# Designing a nanobody against a type 11 methyltransferase

The site on this type 11 methyltransferase poses a mixed chemical problem. Its strands display leucines and isoleucines alongside arginines and acidic residues, so a binder has to cover greasy surface while accommodating the charges next to it.

Target sequence: MKILDLGCGNKKYKSKDNVVVGVDNVKLKNVDIAHDLNKFPYPFKKNEFDLIYTSHALEHLDNLDDVFQELIRITKPGGRILIRVPHFSCGVSYRDPTHKRLFSYFTFDYFTDECFYTKSKFKIIIRRLNFTRQNFTFLNYIFNPIINLSPLLYERFFCWILPCAEVIAELEVRK

Starting nanobody: QVQLQESGGGLVQAGGSLRLSCAASGNISSTDIFGWYRQAPGKEREFVAAILYSGRAFYADSVKGRFTISRDNAKNTVYLQMNSLKPEDTAVYYCASDAGEYWGQGTQVTVSS

Folding the sequences together gives this model.
């Protein structure tokens, strides 16, 4: 099993068996490979990884479809991409000036076979809203079932009075 | 902050079975990778199995077909069903979250010949 941590920052998942490889733009102490994630190709072989993990990194990148094309190349057929990104209702989406885009629960629908405007196509295995990341996490037991009952109604009518922190997705690479 | 507590280890004869459990608590919201690792005396810690929130599982070659990882997302509990145990499976088994960021204390599994 081989995992890529895309945009790993100061933290990375690490095992002694080199199960996890961390990549980021900057040469931080815990980064295995420093590489500008807006520059392609990434320094990895075709079909190298079983799993790609990326947490709060994709919102900083220039072209999401180009990034996803590269993730498809380096991920094994049937491999998985685990994604965490800020939800557009979360305050961090506005306070961080390095963000290039906002994410909705439905953003990943644009990277399926039903979309004609993108090159990258995945199967969505899991998609969820997560109410809070770090503070008052017991509220997730209350609000996560509620906001995930109908993400469409939540995003249309309620997200501005009850904002959530992130969108979480598991995508399957089909090639 | 995730806390992990393993249980279910013990002594078993070769060819026997054990079921390990790992109860997770704390900040356990969604998409975390849970896994089992083991460390035999005098050896490096090695990967055994991992499971995604979706139920997709991954196994080390040495345990494929004998071990089954599963998770109950409602209980925040991960299981390792170990069948056809061999003396070579003797180790301390560790539950891990986020591919090694959080670790349990470990549970001893001893397989006698």
């Amino acid at each position: 099993m081989k995992i890529l941590d895309l945009g790993c920052g100061n933290k990375k998942y690490k095992s002694k068996d080199n199960v996890v490889v961390g990549v980021d733009n900057v040469k931080l102490k815990n980064v295995d490979i420093a590489h500008d994630l807006n520059k392609f190709p990434y320094p990895f072989k075709k079909n190298e990884f079983d799993l790609i993990y990326t947490s709060h990194a994709l919102e900083h990148l220039d072209n999401l479809d180009d990034v996803f094309q590269e993730l498809i190349r380096i991920t094994k057929p049937g491999g998985r991409i685990l994604i965490r990104v800020p939800h557009f209702s979360c305050g961090v989406s506005y306070r961080d000036p390095t963000h290039k885009r906002l994410f909705s629960y439905f953003t990943f629908d644009y990277f399926t076979d039903e979309c004609f405007y993108t090159k990258s196509k995945f199967k969505i295995i899991i998609r969820r809203l997560n109410f809070t990341r770090q503070n008052f996490t017991f509220l997730n037991y209350i609000f996560n079932p509620i906001i995930n009952l109908s993400p469409l109604l939540y995003e249309r009518f309620f997200c501005w009075i009850l904002p959530c922190a992130e969108v979480i997705a598991e995508l399957e690479v089909r090639k | 902050q995730v806390q992990l507590q393993e249980s279910g280890g013990g002594l078993v004869q070769a060819g026997g079975s054990l079921r390990l459990s790992c109860a997770a608590s704390g900040n356990i919201s969604s998409t975390d990778i849970f896994g089992w690792y083991r460390q035999a005396p005098g050896k490096e810690r090695e990967f055994v199995a991992a499971i995604l929130y979706s139920g997709r599982a991954f196994y080390a070659d040495s345990v494929k077909g004998r071990f089954t990882i599963s998770r109950d997302n409602a209980k925040n509990t991960v299981y390792l069903q170990m069948n056809s145990l061999k003396p070579e499976d003797t180790a301390v088994y560790y539950c891990a979250s986020d591919a090694g960021e959080y670790w349990g204390q470990g549970t001893q599994v001893t397989v006698s010949s």

Every structure and outcome here comes from computation, and no affinity has been measured. Residues are numbered sequentially along each chain, not by an antibody scheme. Each variant is compared with its parent, the best design up to that point.

## CDR1, CDR2 and CDR3 across the strands

Problem: How do Ser29Thr and Leu52Lys together alter the way the binder recognises the target?

Solution: Predicted recognition worsens sharply, and no reliable pose emerges. In the parent, Ser29 in CDR1 hydrogen-bonds to target Arg84 and Asn130, while Leu52 in CDR2 lies against target Leu51, Arg80, Leu82 and Glu170. Lysine would bring a charge to those leucines, close to an arginine, but the two mutations cannot be judged separately.

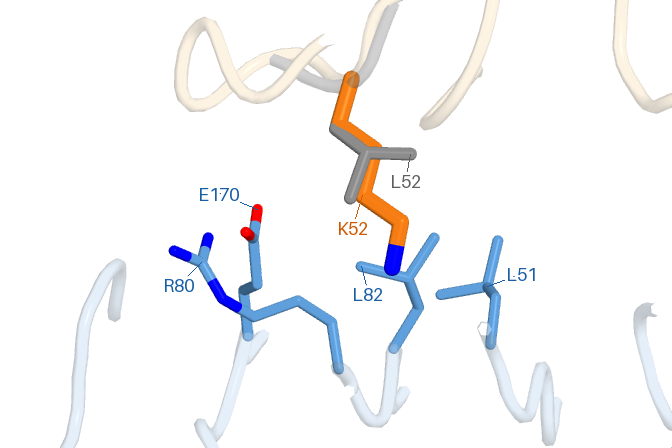
Leu52Lys is laid onto the parent's pose near target Leu51, Arg80, Leu82 and Glu170, with the old side chain gray, the new one orange and target residues blue. In every panel, a dashed line is a polar contact in that particular model; the description keeps to bonds found in a majority of the models.

Problem: What happens to binding in the Asp98Glu variant?

Solution: It is predicted to go up, and this variant becomes the parent. Asp98 in CDR3 has no steady partner, whereas the longer glutamate grazes target Tyr53 and Arg84. Extra reach may help, though such light contact explains little.

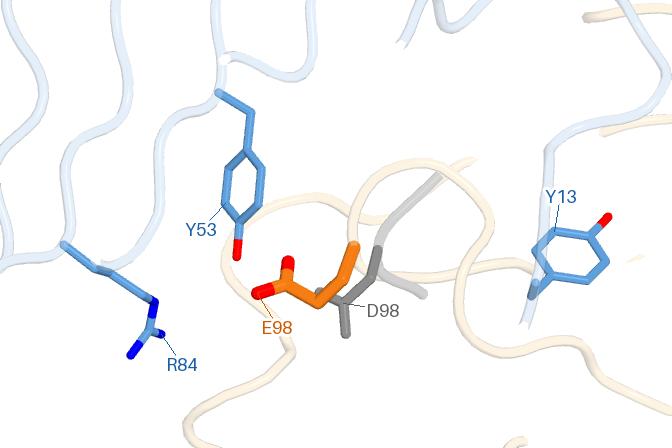
Asp98Glu is shown with target Tyr13, Tyr53 and Arg84.

Problem: If the binder carried Ser54Val and Glu98Met, would its binding get stronger?

Solution: No, it is expected to weaken greatly, with no dependable pose. Ser54 in CDR2 hydrogen-bonds to target Arg80 and Glu170 and rests on Ile126. Valine lacks the hydroxyl, and methionine removes the charge near target Arg84. Either change could contribute.

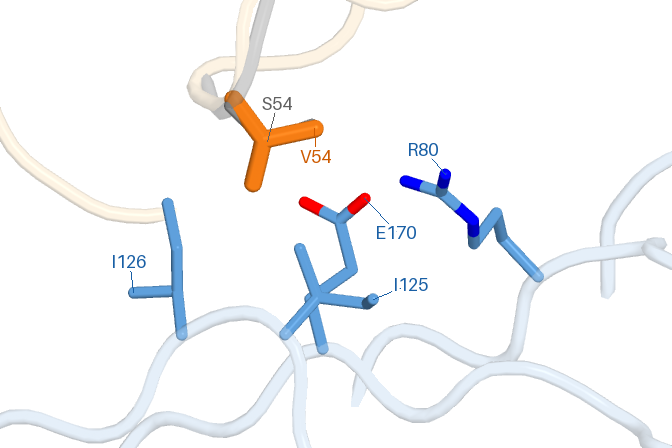
Ser54Val is laid onto the parent's pose near target Arg80, Ile125, Ile126 and Glu170.

Problem: How does Ser54Tyr alter recognition?

Solution: Modelled recognition is far worse, and the complex has no convincing arrangement. Tyrosine has a hydroxyl, but at the far end of a ring, probably too distant to replace serine's bonds to target Arg80 and Glu170.

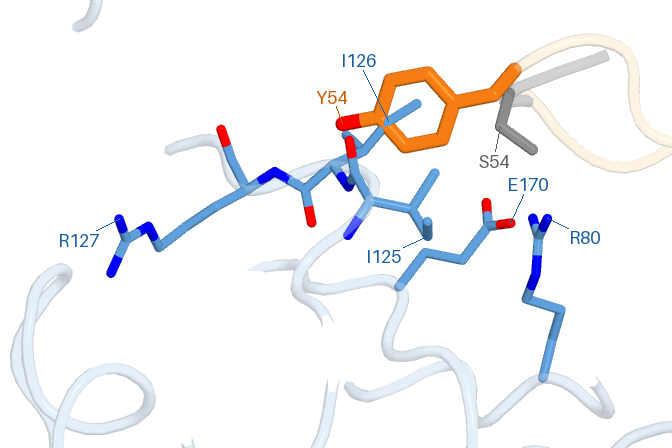
Ser54Tyr is placed on the parent's pose beside target Arg80, Ile126, Arg127 and Glu170.

Problem: What happens to binding with Ser54Trp?

Solution: Predicted binding falls steeply, again without a trustworthy pose. Tryptophan offers ample surface to target Ile126 but cannot mimic serine's short link to two charged partners. Together with the valine and tyrosine variants, this suggests a need for something small and polar.

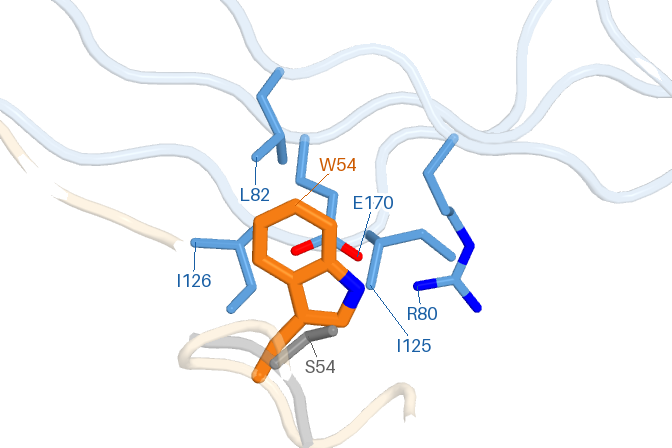
Ser54Trp is overlaid on the parent's pose with target Arg80, Leu82, Ile126 and Glu170.

Problem: Would Ala99Val make binding stronger?

Solution: Yes, in the prediction, and the mutation is carried forward. Ala99 in CDR3 only brushes target Val20, while valine packs against target Tyr53, plausibly filling spare room with nonpolar surface. The framework also shifts: binder Tyr37 meets target Ser15 and binder Arg45 forms a backbone hydrogen bond with target Lys16, while binder Ala50 leaves target Met1.

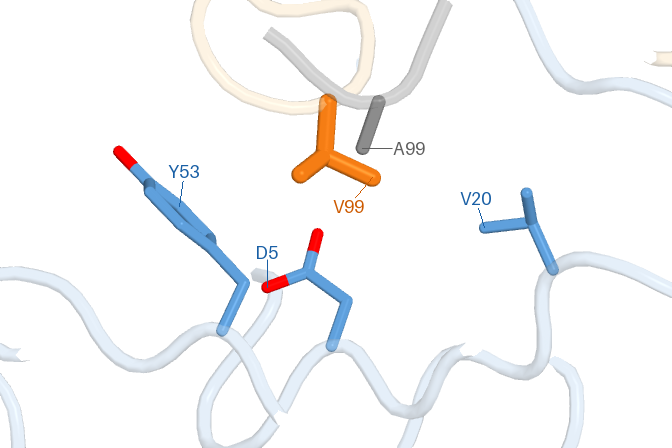
Ala99Val is shown with target Asp5, Val20 and Tyr53.

## CDR1 and its neighbours

Problem: How does Ile33Tyr alter recognition?

Solution: Computed recognition worsens greatly, leaving no credible pose. Ile33 sits against target Tyr53 and Leu82. A longer, rigid ring with a polar tip probably fits this hydrophobic spot poorly.

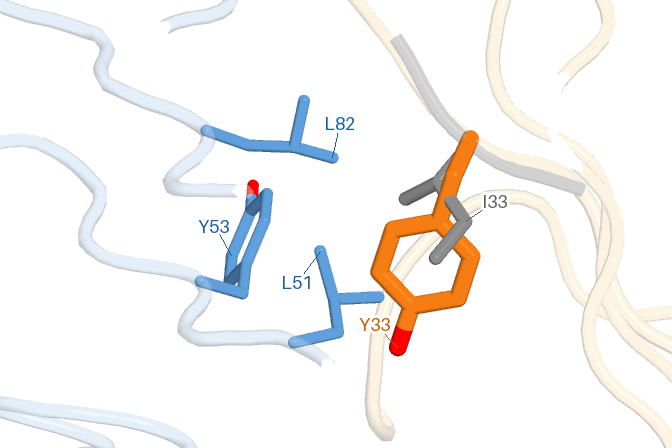
Ile33Tyr is laid onto the parent's pose near target Leu51, Tyr53 and Leu82.

Problem: What happens to binding in the Asp32Ala variant?

Solution: It is predicted to go down. Asp32 forms salt bridges with target Arg84 and Arg128, whereas alanine just skims target Leu82. Binder Ile33 also loses target Tyr53, and the framework bond to target Lys16 goes. Alanine seems to give up the ionic contacts while offering little in return.

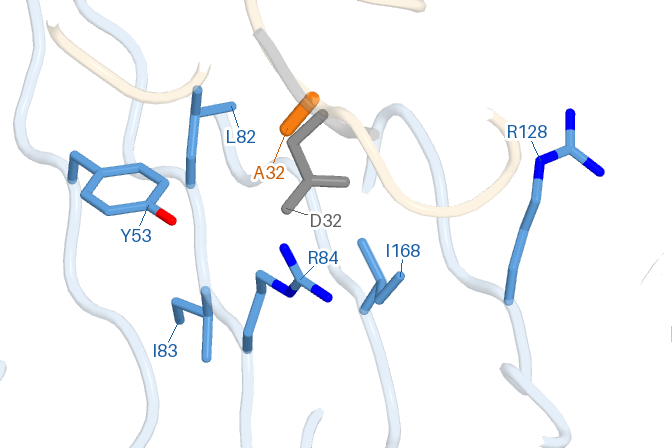
Asp32Ala is shown with target Leu82, Arg84, Arg128 and Ile168.

Problem: If the binder carried Asn27Pro, would it bind more strongly?

Solution: No, predicted binding stays about the same, so the parent is kept. Asn27 hydrogen-bonds to target Asn140 and the backbone of Arg133, and packs on Thr137. Proline only grazes target Arg133, Gln134 and Thr137, and some contacts elsewhere lapse, including a hydrogen bond from binder Glu98 to target Tyr53. The asparagine's bonds appear dispensable, perhaps because water competes for them.

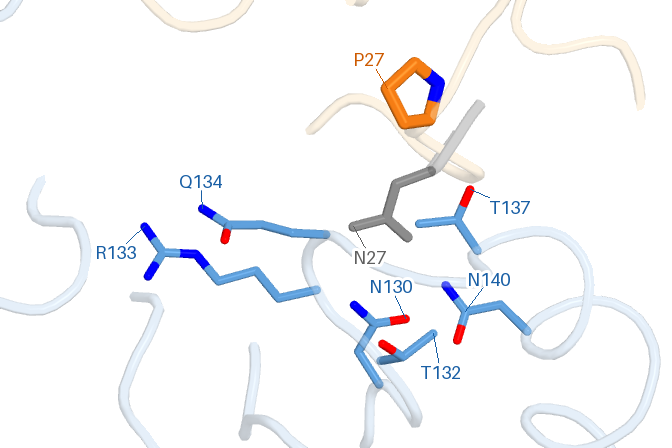
Asn27Pro is shown with target Arg133, Gln134, Thr137 and Asn140.

Problem: How does Ser30Asn alter recognition?

Solution: Modelled recognition is essentially unchanged, and the parent stays. The backbone of Ser30 hydrogen-bonds to target Arg84, which asparagine touches only lightly. Binder Ala50 regains target Met1, while contacts with target Tyr53 and Lys16 are lost. The Ser30 bond does not seem decisive.

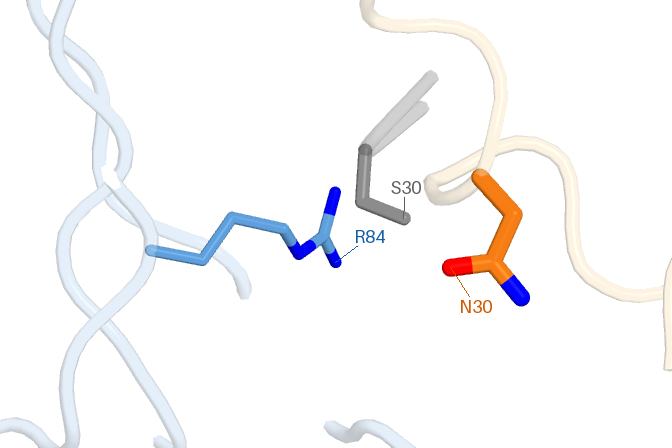
Ser30Asn is shown beside target Arg84, with the old binder laid onto the new pose.

Problem: What happens to binding when Asp32Gln is paired with Phe58Trp?

Solution: It is expected to go up, and the pair is carried forward. Gln32 exchanges the salt bridges for packing against target Leu82 and Ile168. In CDR2, Trp58 keeps phenylalanine's contacts with target Met1 and Asp50 and trades Leu51 for Arg80. Elsewhere, binder Ser29 meets target Asn140 and binder Ala50 returns to target Met1, while the framework releases target Ser15 and Lys16 and binder Ile33 leaves target Tyr53.

Glutamine's reach and the broader ring may both help, but neither can be credited alone. The salt bridges can evidently be spared in this combination.

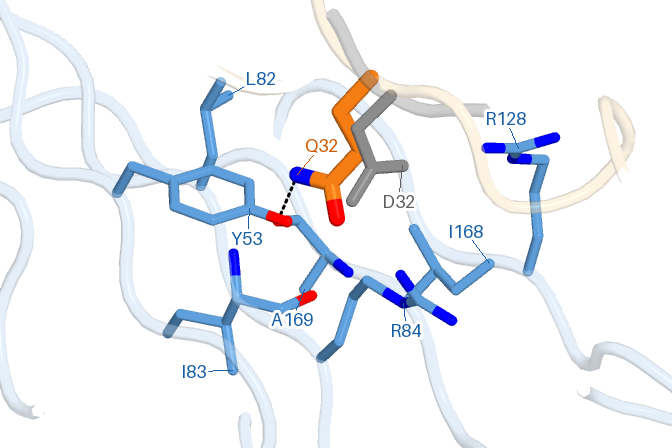
Asp32Gln is shown with target Leu82, Arg84, Arg128 and Ile168.

Problem: Would Ser29Asp strengthen binding?

Solution: No, it is predicted to weaken greatly. In this parent, Ser29 hydrogen-bonds to target Arg128 through its backbone and touches Asn140. Aspartate gains a salt bridge with target Arg84 and packs on Ile168, but sits near the like-charged Glu166. Binder Thr31 moves onto target Arg84 and Ile168, while binder Ser30 and Gln32 lose their contacts. Repulsion and loop rearrangement probably outweigh the new bridge.

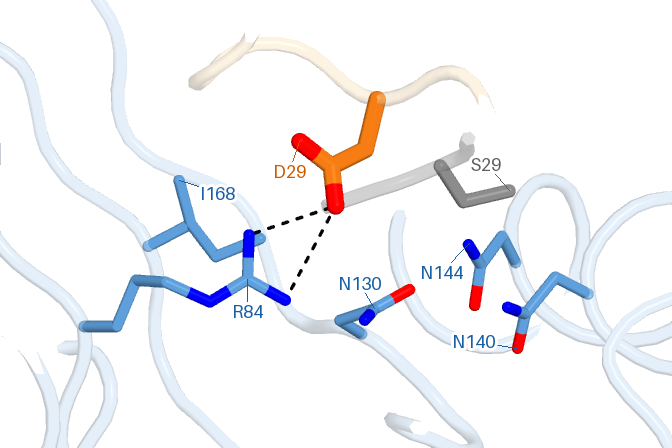
Ser29Asp is shown with target Arg84, Asn130, Asn140 and Ile168.

## CDR1 and CDR2 around target Arg84 and Arg128

Problem: How do Ser29Asp and Tyr53Trp together alter recognition?

Solution: Predicted recognition is far worse. Asp29 again pairs with target Arg84 close to Glu166. Binder Trp53 in CDR2 covers target Ile126 and Arg128, just as the tyrosine does. Aspartate alone causes a large drop, so it is the likely cause, and the bigger ring brings no rescue.

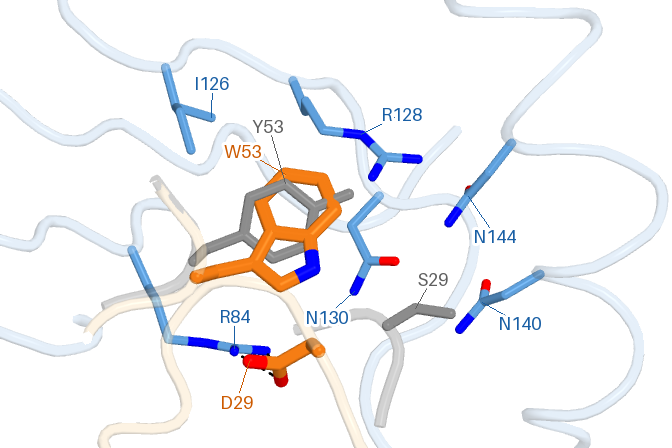
The Ser29Asp and Tyr53Trp variant is shown with target Arg84, Ile126, Arg128 and Asn140.

Problem: What happens to binding with Asn27Trp and Arg56Tyr?

Solution: Computed binding goes down. Trp27 abandons target Arg133, Thr137 and Asn140 for Arg84, and nearby contacts reshuffle. In CDR2, Arg56 hydrogen-bonds to the backbone of target Gly78 and packs on Arg80 despite their like charges, whereas tyrosine merely brushes target Met1 and Arg80. Since proline is tolerated at 27, tryptophan's bulk or the loss of Arg56 is a likelier cause than the missing asparagine bonds.

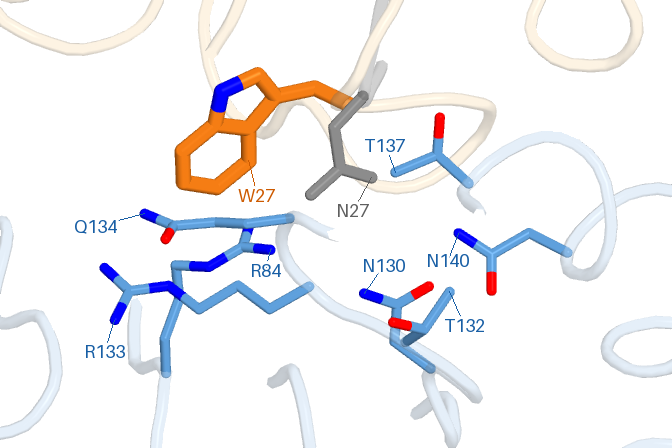
Asn27Trp is shown with target Arg84, Arg133, Thr137 and Asn140.

Problem: If the binder carried Gln32Trp, would it bind more strongly?

Solution: No, binding is expected to stay about level, and glutamine is kept. Tryptophan retains target Leu82 and Ile168 and adds Ile126 and Arg128. However, binder Ser29 switches its backbone bond from target Arg128 to Arg84, and binder Ser30 loses its bond to that residue. These shifts may offset the extra packing.

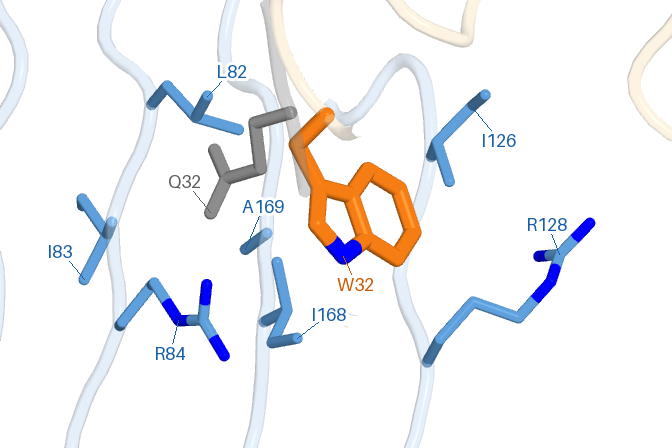
Gln32Trp is shown with target Leu82, Ile126, Arg128 and Ile168.

Problem: How does Tyr53Ile in the binder alter recognition?

Solution: Predicted recognition hardly changes, so the parent stands. Isoleucine keeps the contact with target Ile126 but gives up Arg128. CDR1 also adjusts, with binder Gly26 bonding to target Tyr141 and binder Asn27 leaving target Arg133 and Thr137. Nonpolar cover for target Ile126 appears sufficient without a ring.

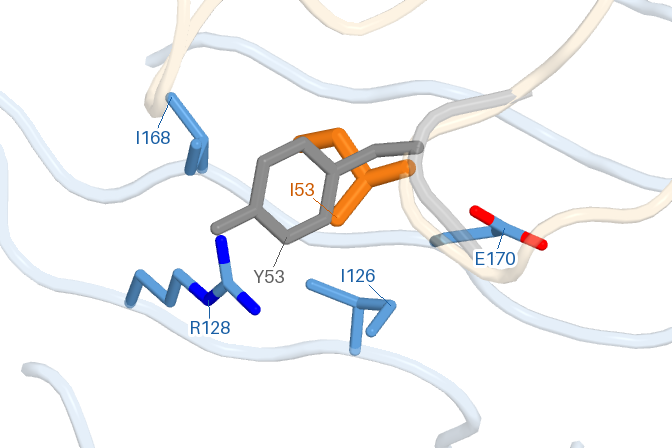
Tyr53Ile is shown with target Ile126, Arg128, Ile168 and Glu170.

## The whole interface

The best design carries Asp32Gln, Phe58Trp, Asp98Glu and Ala99Val. It is predicted to bind far better than the starting nanobody, with a confidently modelled interface.

Final nanobody: QVQLQESGGGLVQAGGSLRLSCAASGNISSTQIFGWYRQAPGKEREFVAAILYSGRAWYADSVKGRFTISRDNAKNTVYLQMNSLKPEDTAVYYCASEVGEYWGQGTQVTVSS

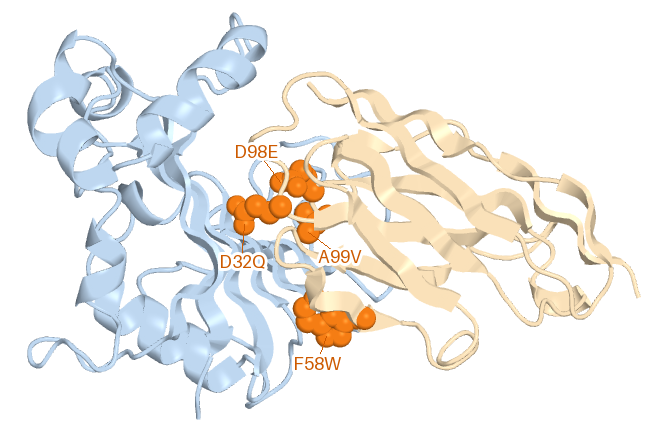
The final complex shows the target in pale blue, the binder in pale orange and the side chains that differ from the start as orange spheres.

In CDR2, the predictions favor a small hydroxyl side chain at 54, bridging target Arg80 and Glu170. The best design flanks it with Leu52 on the target's leucines and a hydrophobic residue at 53 on target Ile126. Arg56 and Trp58 both lie against target Arg80, although their individual worth is unresolved.

In CDR3, the predictions favor glutamate at 98, which hydrogen-bonds to target Tyr53, and valine at 99, which finally nestles among target Ile3, Asp5, Val20 and Tyr53. In CDR1, they favor serine at 29, isoleucine at 33 and a side chain at 32 long enough to reach target Leu82 and Ile168. Positions 27 and 30 allow some latitude.

The predictions argue against bulk at 54, tyrosine at 33, alanine at 32 and aspartate at 29, where a tempting salt bridge comes with an acidic neighbour.